A tryptophan sits in a loop of the SRP19/SEC65 family protein from Methanobrevibacter sp., a subunit of the signal recognition particle. Together with a second loop and a glutamate-rich helix, it made up the site for the nanobody followed here.

Target sequence: MITIWPQYLNKNLTLKEGRKIAKEDAVKDPTLSDVERAVKRLGLKHSVQKEVSYPGKWYEKSGRILVEWEGTKLELIREVSSEIKQMRN

Starting nanobody: QVQLQESGGGLVQAGGSLRLSCAASGSDFFIIQMGWYRQAPGKQREFVAISAGSQIKYAGSVKGRFTISRDNAKNTVYLQMNSLEPEDTAVYYCNVRRYGEDYWGQGTQVTVSA

Structure prediction before any mutation:
Amino acid sequence: MITIWPQYLNKNLTLKEGRKIAKEDAVKDPTLSDVERAVKRLGLKHSVQKEVSYPGKWYEKSGRILVEWEGTKLELIREVSSEIKQMRN
Amino acid sequence: QVQLQESGGGLVQAGGSLRLSCAASGSDFFIIQMGWYRQAPGKQREFVAISAGSQIKYAGSVKGRFTISRDNAKNTVYLQMNSLEPEDTAVYYCNVRRYGEDYWGQGTQVTVSA
Repeated sequence: MITIWPQYLNKNLTLKEGRKIAKEDAVKDPTLSDVERAVKRLGLKHSVQKEVSYPGKWYEKSGRILVEWEGTKLELIREVSSEIKQMRN
Repeated sequence: QVQLQESGGGLVQAGGSLRLSCAASGSDFFIIQMGWYRQAPGKQREFVAISAGSQIKYAGSVKGRFTISRDNAKNTVYLQMNSLEPEDTAVYYCNVRRYGEDYWGQGTQVTVSA
């Protein structure tokens, strides 16, 4: 299982704040619900953990998604981000 | 860029079987979504089967007769088509989706004679 935090794909965060992909690949202020819906649309088995905080005391309890994934973590984050972009179109 | 090469099409009598293959070249990464569509003359391209993550889905008209599978080491998707019927006659297209982009093969003709 790979952990995906909404912060990973948030265009409005710096790399230090938790963004893991380039800004052009990221999306503005993704919610936990956005991530979960994208993971479902990609056909991925997953579980949701709602009452957890991203590492570091600066972030509120955003929750995270645990995903079954056979590729790299960065590939997954980028796939999820691309799916959210399509959902918002 | 992802380039797709289909193979395995041909002429077969009703009740027969064919196995289609599609290799994704220029790819050294995991492809989450690979699938098959088909287009009969004068009709729109229609969904046949898809392997997306851990999920496999089939169009109702082929369920139980067709089986999609994949070999991730070779970035190749297969379609085993059994109990073929004349209405299965179409050009079959391989599809891959990566980072929101769809890639299509050239198509391979499947013709099922009575």

All structures and outcomes below are computational predictions, untested by experiment. Residues are numbered sequentially along each chain, not by an antibody scheme.

At the start, the nanobody's CDR1 covered that tryptophan, Trp69, with Phe30 and Ile32, while framework residue Asn72 hydrogen-bonded to the target's neighbouring Glu70. CDR2 met the target's second loop at Gly43 and Lys45. CDR3 lay along the helix, with Tyr99 against the target's Arg78 and Glu79. Each trial made one or more swaps in the working design, meaning the best design up to that point.

## Trial 1: I32V

The CDR1 swap I32V outperformed the starting design in silico. Isoleucine had touched the target's Leu44, Trp69 and Glu79, whereas valine, one carbon smaller, kept only Trp69. The binder's Ser54 also stopped resting against target Lys45. A smaller hydrophobic group may sit more comfortably beside the tryptophan, but the lost contacts do not explain the gain. Val32 was carried forward.

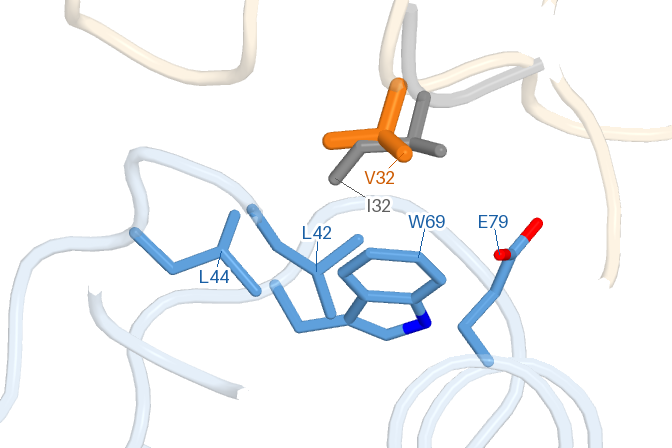
I32V beside target Leu42, Leu44, Trp69 and Glu79, with the old side chain in gray, the new one in orange and target residues in blue. Each close-up shows one of several predicted models, with close polar atoms joined by dashes; some don't hold up in repeat predictions, and the text doesn't count them.

## Trial 2: F29K, S54G and G100D

With one swap in each CDR, the combination F29K, S54G and G100D underperformed badly in silico. Phe29 had grazed the target's Glu75, Ser54 had hydrogen-bonded to Gly43, and the backbone of Gly100 had bonded to Gln86. The variant could not be placed on the target with confidence, so no single swap can be blamed. All three were dropped.

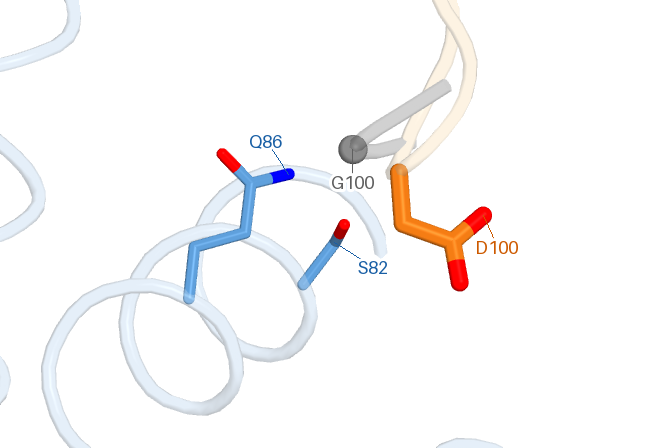
G100D with target Ser82 and Gln86.

## Trial 3: F30Y, Q33I and S54N

Together, F30Y, Q33I and S54N outperformed the working design in silico. In CDR1, Tyr30 covered the target's Trp69, Glu70 and Gly71 just as phenylalanine had, and Ile33 brushed Leu42 where glutamine had brushed both Arg41 and Leu42. In CDR2, Asn54 kept the backbone-to-backbone bond with target Gly43, gave up serine's additional bond there, and lay against Lys45, hydrogen-bonding to its backbone.

Asparagine's longer reach or a better hydrophobic match to Leu42 could have helped, but this trial could not separate them. All three swaps joined the working design.

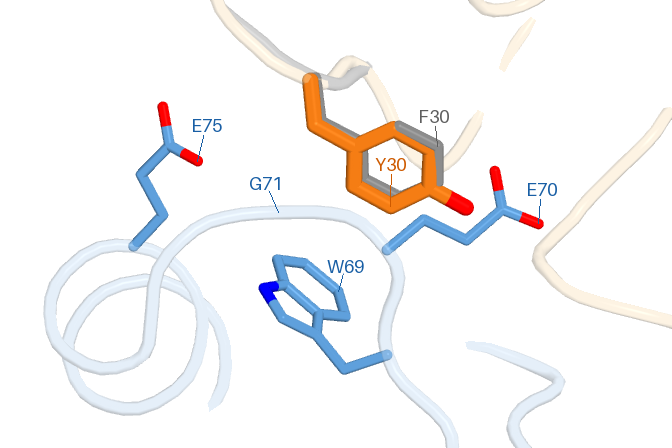
F30Y with target Trp69, Glu70, Gly71 and Glu75.

## Trial 4: Q55E

Q55E, in CDR2, ran about level with the working design in silico. Glutamate rested against the target's Gly43 as glutamine had. The two have nearly the same shape, which suggests that this contact was indifferent to the added negative charge. Gln55 stayed.

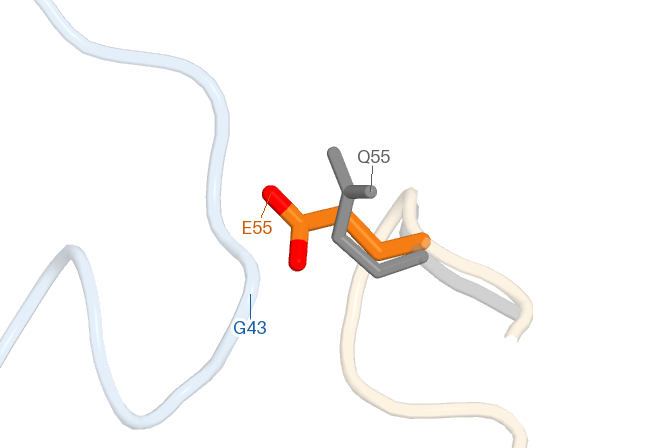
Q55E next to target Gly43.

## Trial 5: I33V

The variant carrying I33V underperformed in silico. Both side chains made only glancing contact with the target's Leu42, so the contacts offer no clear reason. Isoleucine's extra carbon may have shielded the leucine better or helped support CDR1. The working design kept Ile33.

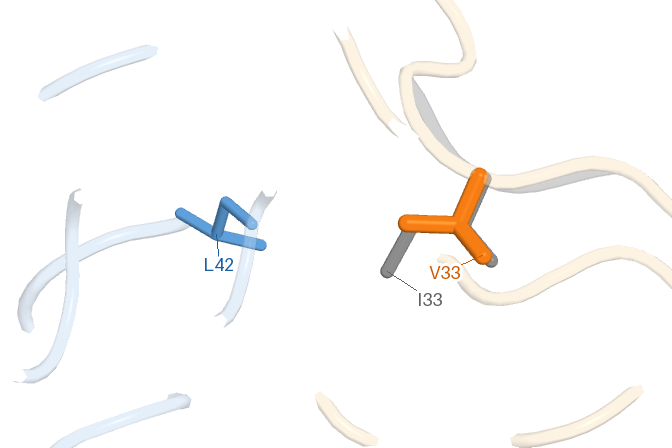
I33V next to target Leu42.

## Trial 6: F29L

F29L, also in CDR1, underperformed by a wide margin in silico. Phenylalanine had only skimmed the target's Glu75, and leucine made no consistent contact at all. So faint a contact hardly accounts for so large a loss. One possibility is that the ring helped shape the loop that presents Tyr30 and Val32. Phe29 was retained.

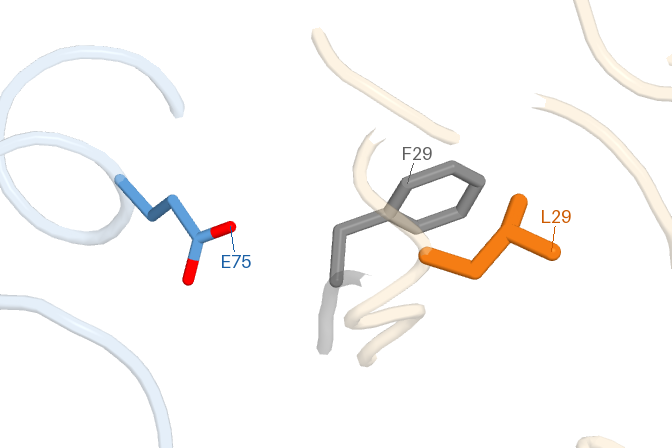
F29L near target Glu75.

## Trial 7: G53L, R98K and Y99N

Combining G53L in CDR2 with R98K and Y99N in CDR3 gave a design that greatly underperformed in silico. Beforehand, Gly53 had shared a backbone hydrogen bond with the target's Leu42, Arg98 had formed a salt bridge with Glu75, and Tyr99 had lain across Glu75, Arg78 and Glu79. Afterwards, no reliable binding arrangement emerged. The share of each swap was unclear, and none was kept.

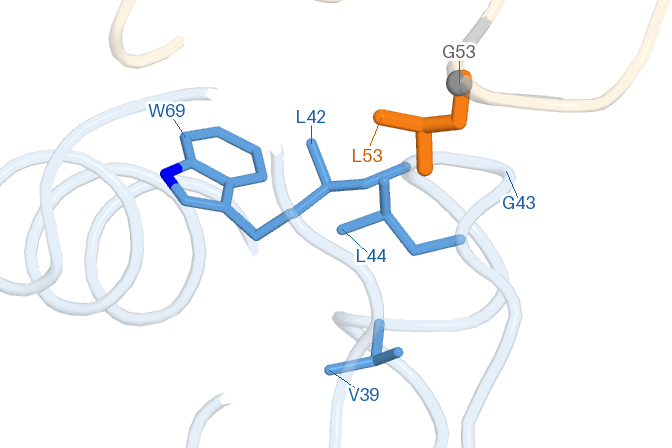
G53L, with the variant laid onto the earlier design's pose, among target Val39, Leu42, Gly43, Leu44 and Trp69.

## Trial 8: G53W

On its own, G53W severely underperformed the working design in silico. Glycine's backbone had bonded directly to that of target Leu42, while the tryptophan variant had no dependable placement. Lacking a side chain, glycine lets two backbones approach closely, and a large indole ring probably prevented that. Gly53 remained.

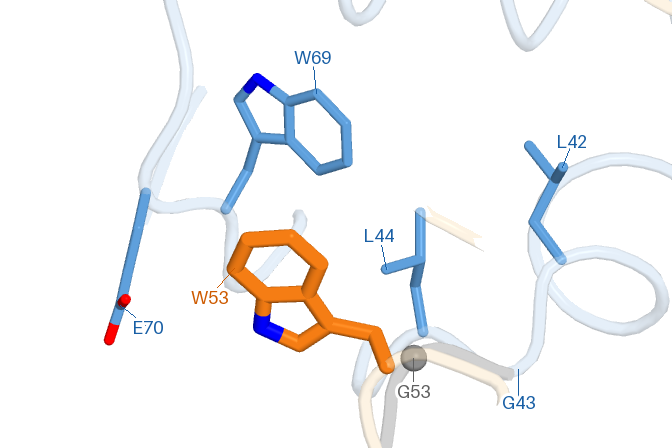
G53W among target Leu42, Gly43, Leu44, Trp69 and Glu70.

## Trial 9: Y99S

In silico, the CDR3 swap Y99S underperformed heavily. Tyrosine had spanned the target's Glu75, Arg78 and Glu79, with a backbone hydrogen bond to Glu79. With serine, the complex could not be modelled confidently. Those helix residues have charged tips but nonpolar stems on which a ring can rest, and serine was probably too small to cover them. The swap was discarded.

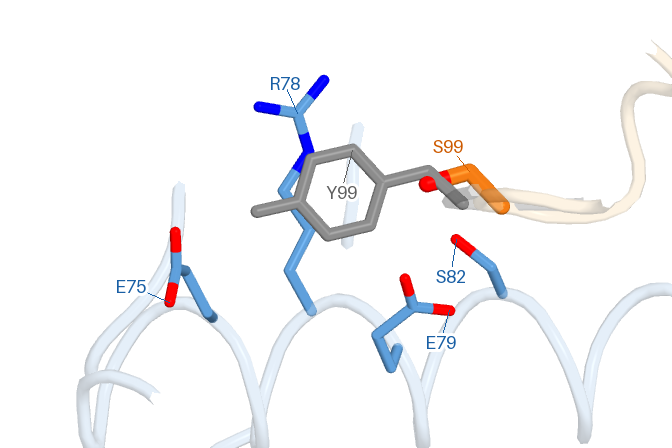
Y99S, with the variant laid onto the earlier design's pose, beside target Glu75, Arg78, Glu79 and Ser82.

## Trial 10: Y30H

With Y30H in CDR1, the design underperformed sharply in silico. Histidine still touched the target's Trp69 but lost tyrosine's contacts with Glu70 and Gly71. Two hydrogen bonds also disappeared, from binder Asn54 to target Lys45 and from binder Asn72 to target Glu70. The smaller, more polar ring seems to have seated the nanobody less well, and Tyr30 stayed.

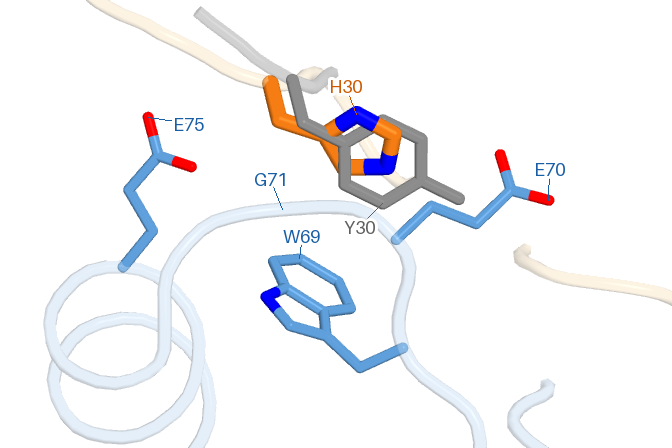
Y30H beside target Trp69, Glu70, Gly71 and Glu75.

## Trial 11: Y99L

Y99L underperformed the working design in silico. Leucine preserved the contacts with target Arg78 and Glu79, including the backbone bond, but touched Ser82 in place of Glu75. Elsewhere, the binder's Val32 gained contact with Leu42, while Asn54 lost its bond to Lys45 and Arg98 its salt bridge to Glu75.

The setback was milder than with serine, suggesting that hydrophobic bulk did part of the ring's job. Tyr99 was kept.

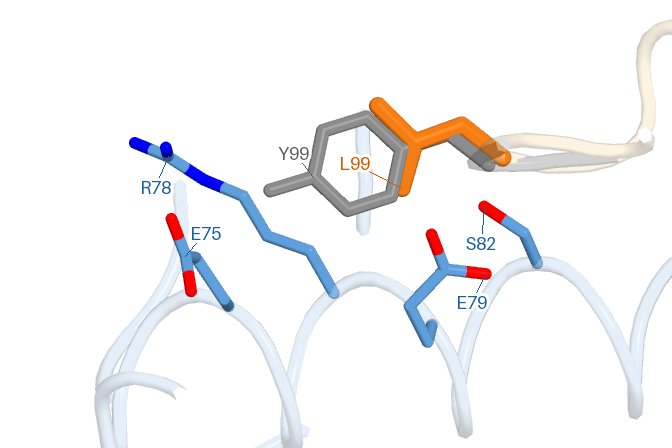
Y99L with target Glu75, Arg78, Glu79 and Ser82.

## Trial 12: Y30F

Y30F, a return to the starting residue, roughly matched the working design in silico. Either ring covered the target's Trp69, Glu70 and Gly71, so the hydroxyl appeared dispensable. This also suggests that the gain in trial 3 came from Q33I, S54N or both. The working design continued with Tyr30.

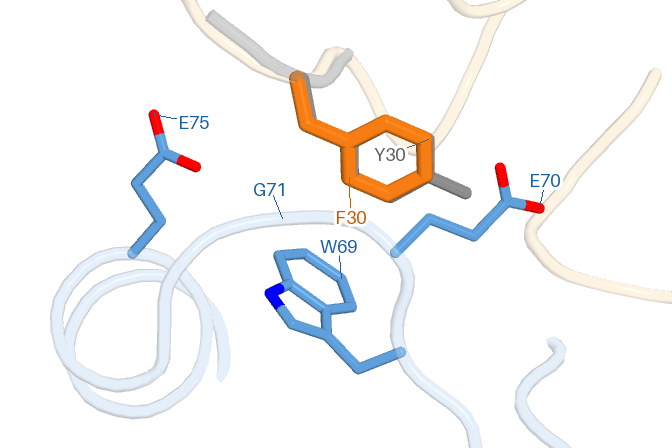
Y30F beside target Trp69, Glu70, Gly71 and Glu75.

## Trial 13: Q55T

The CDR2 swap Q55T underperformed by a long way in silico. Glutamine had touched the target's Gly43, but threonine met Gly71 on the other loop, and the backbone bond between binder Gly53 and target Leu42 vanished. Since glutamate had been tolerated, threonine's short, branched shape may have been what shifted the pose. Gln55 was retained.

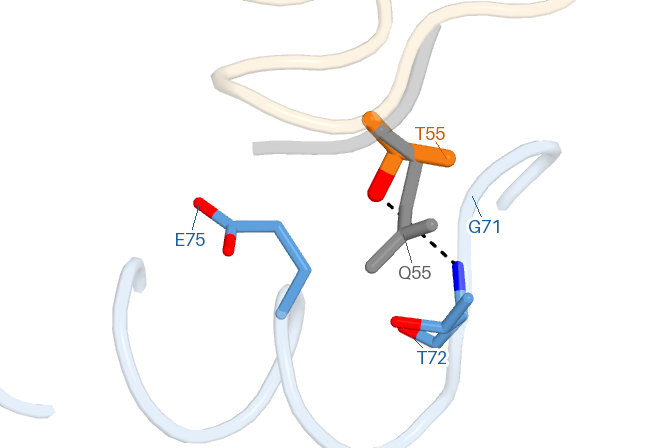
Q55T, with the old binder laid onto the new pose, near target Gly71, Thr72 and Glu75.

## Trial 14: R98Q

R98Q, in CDR3, greatly underperformed in silico. Arginine's salt bridge with the target's Glu75 gave way to a faint contact between glutamine and Glu79. The binder's Phe29 settled against Glu75, but that did not make up the difference. A long, positively charged side chain likely suited this acidic helix much better than a neutral amide, and Arg98 stayed.

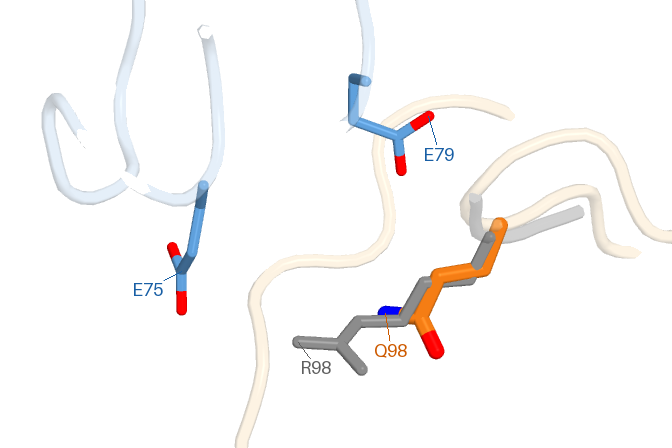
R98Q with target Glu75 and Glu79.

## Trial 15: G100A

With G100A in CDR3, the variant outperformed the working design in silico. Glycine had offered a backbone hydrogen bond to the target's Gln86, whereas alanine nestled against both Ser82 and Gln86. Its methyl group plausibly filled a small gap along the helix, and it may also have made the loop less flexible. Ala100 became part of the working design.

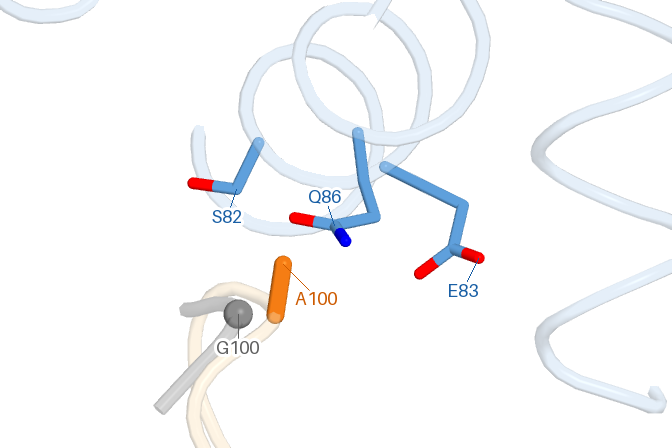
G100A beside target Ser82, Glu83 and Gln86.

## Trial 16: G53A

In CDR2, G53A underperformed badly in silico. Alanine touched the target's Leu44, but glycine's backbone bond to Leu42 was gone, as was the salt bridge from binder Arg98 to target Glu75. The same added methyl that helped at position 100 apparently either crowded the target loop here or disfavored a backbone shape open to glycine. The swap was dropped.

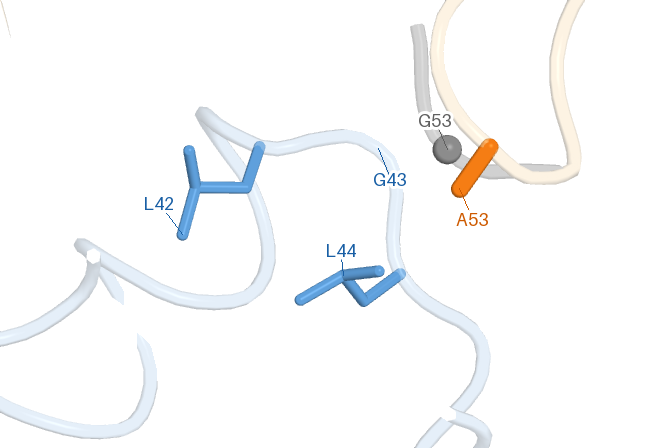
G53A with target Leu42, Gly43 and Leu44.

## Trial 17: G53M

The G53M variant underperformed the working design by a wide margin in silico. Methionine reached the target's Leu44 and Trp69, and binder Val32 picked up Glu79. In exchange, position 53 lost its backbone bond to Leu42, and the binder's Asn54, Asn72 and Arg98 lost their polar links to Lys45, Glu70 and Glu75, respectively. The extra packing seems to have come at the cost of alignment across the interface, so Gly53 stayed.

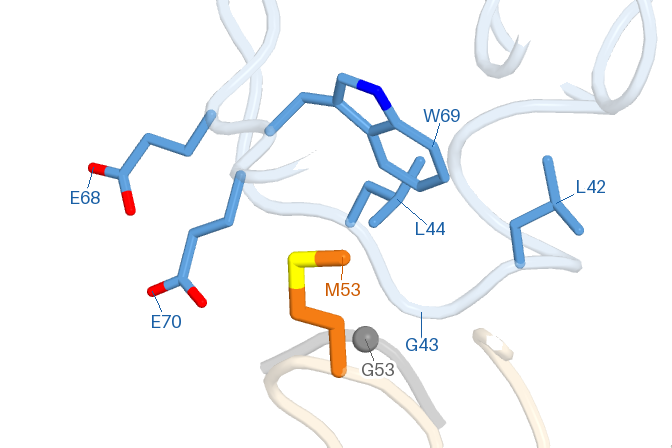
G53M among target Leu42, Gly43, Leu44, Glu68, Trp69 and Glu70.

## Trial 18: Y30D

Y30D, in CDR1, severely underperformed in silico. Tyrosine had covered the target's Trp69, Glu70 and Gly71, while the aspartate variant yielded no trustworthy pose. As with histidine, the loss of a large, mostly nonpolar ring was a likely cause, and a negative charge near Glu70 may have added to it. Tyr30 was kept.

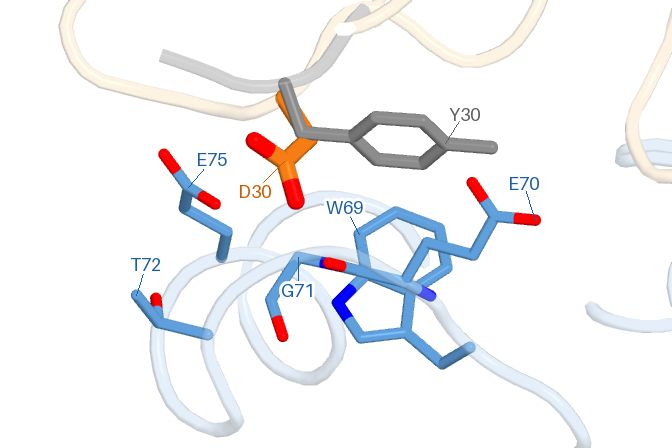
Y30D, with the variant laid onto the earlier design's pose, near target Trp69, Glu70, Gly71, Thr72 and Glu75.

## What this target wants

The best design was the one from trial 15. Carrying F30Y, I32V, Q33I, S54N and G100A, it far outperformed the start in silico, and its interface was predicted with confidence.

Final nanobody: QVQLQESGGGLVQAGGSLRLSCAASGSDFYIVIMGWYRQAPGKQREFVAISAGNQIKYAGSVKGRFTISRDNAKNTVYLQMNSLEPEDTAVYYCNVRRYAEDYWGQGTQVTVSA

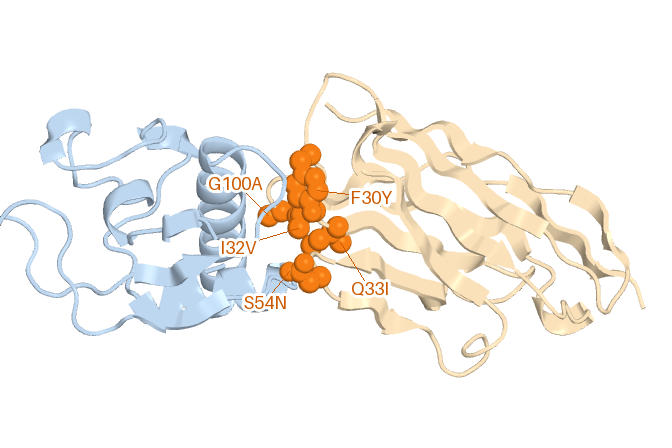
The final complex, with the target in pale blue, the binder in pale orange and side chains that differ from the start as orange spheres.

At the target's Trp69 loop, the predictions favored tyrosine or phenylalanine at binder position 30, with a compact valine at 32 and a hydrogen bond from Asn72 to target Glu70. They also preferred isoleucine to valine at 33, beside target Leu42, and phenylalanine to leucine at 29, despite its marginal contact.

Along the target's Leu42 to Lys45, they favored a close meeting of backbones. That meant glycine at binder position 53 and glutamine or glutamate at 55. Asparagine at 54 bonded to the target backbone too, although it was never tested alone.

On the acidic helix, they favored positive charge and a broad ring: binder Arg98 paired with Glu75, Tyr99 over Arg78 and Glu79, and a small alanine at 100 against Ser82 and Gln86. The binder's Arg97, never swapped, formed another salt bridge with Glu83 in the final model.

The predictions argued against adding a side chain at 53, small or polar replacements for the rings at 30 and 99, threonine at 55, and giving up the arginine at 98. New packing did not pay when it cost the backbone bond to the target's Leu42 or the salt bridge to its Glu75.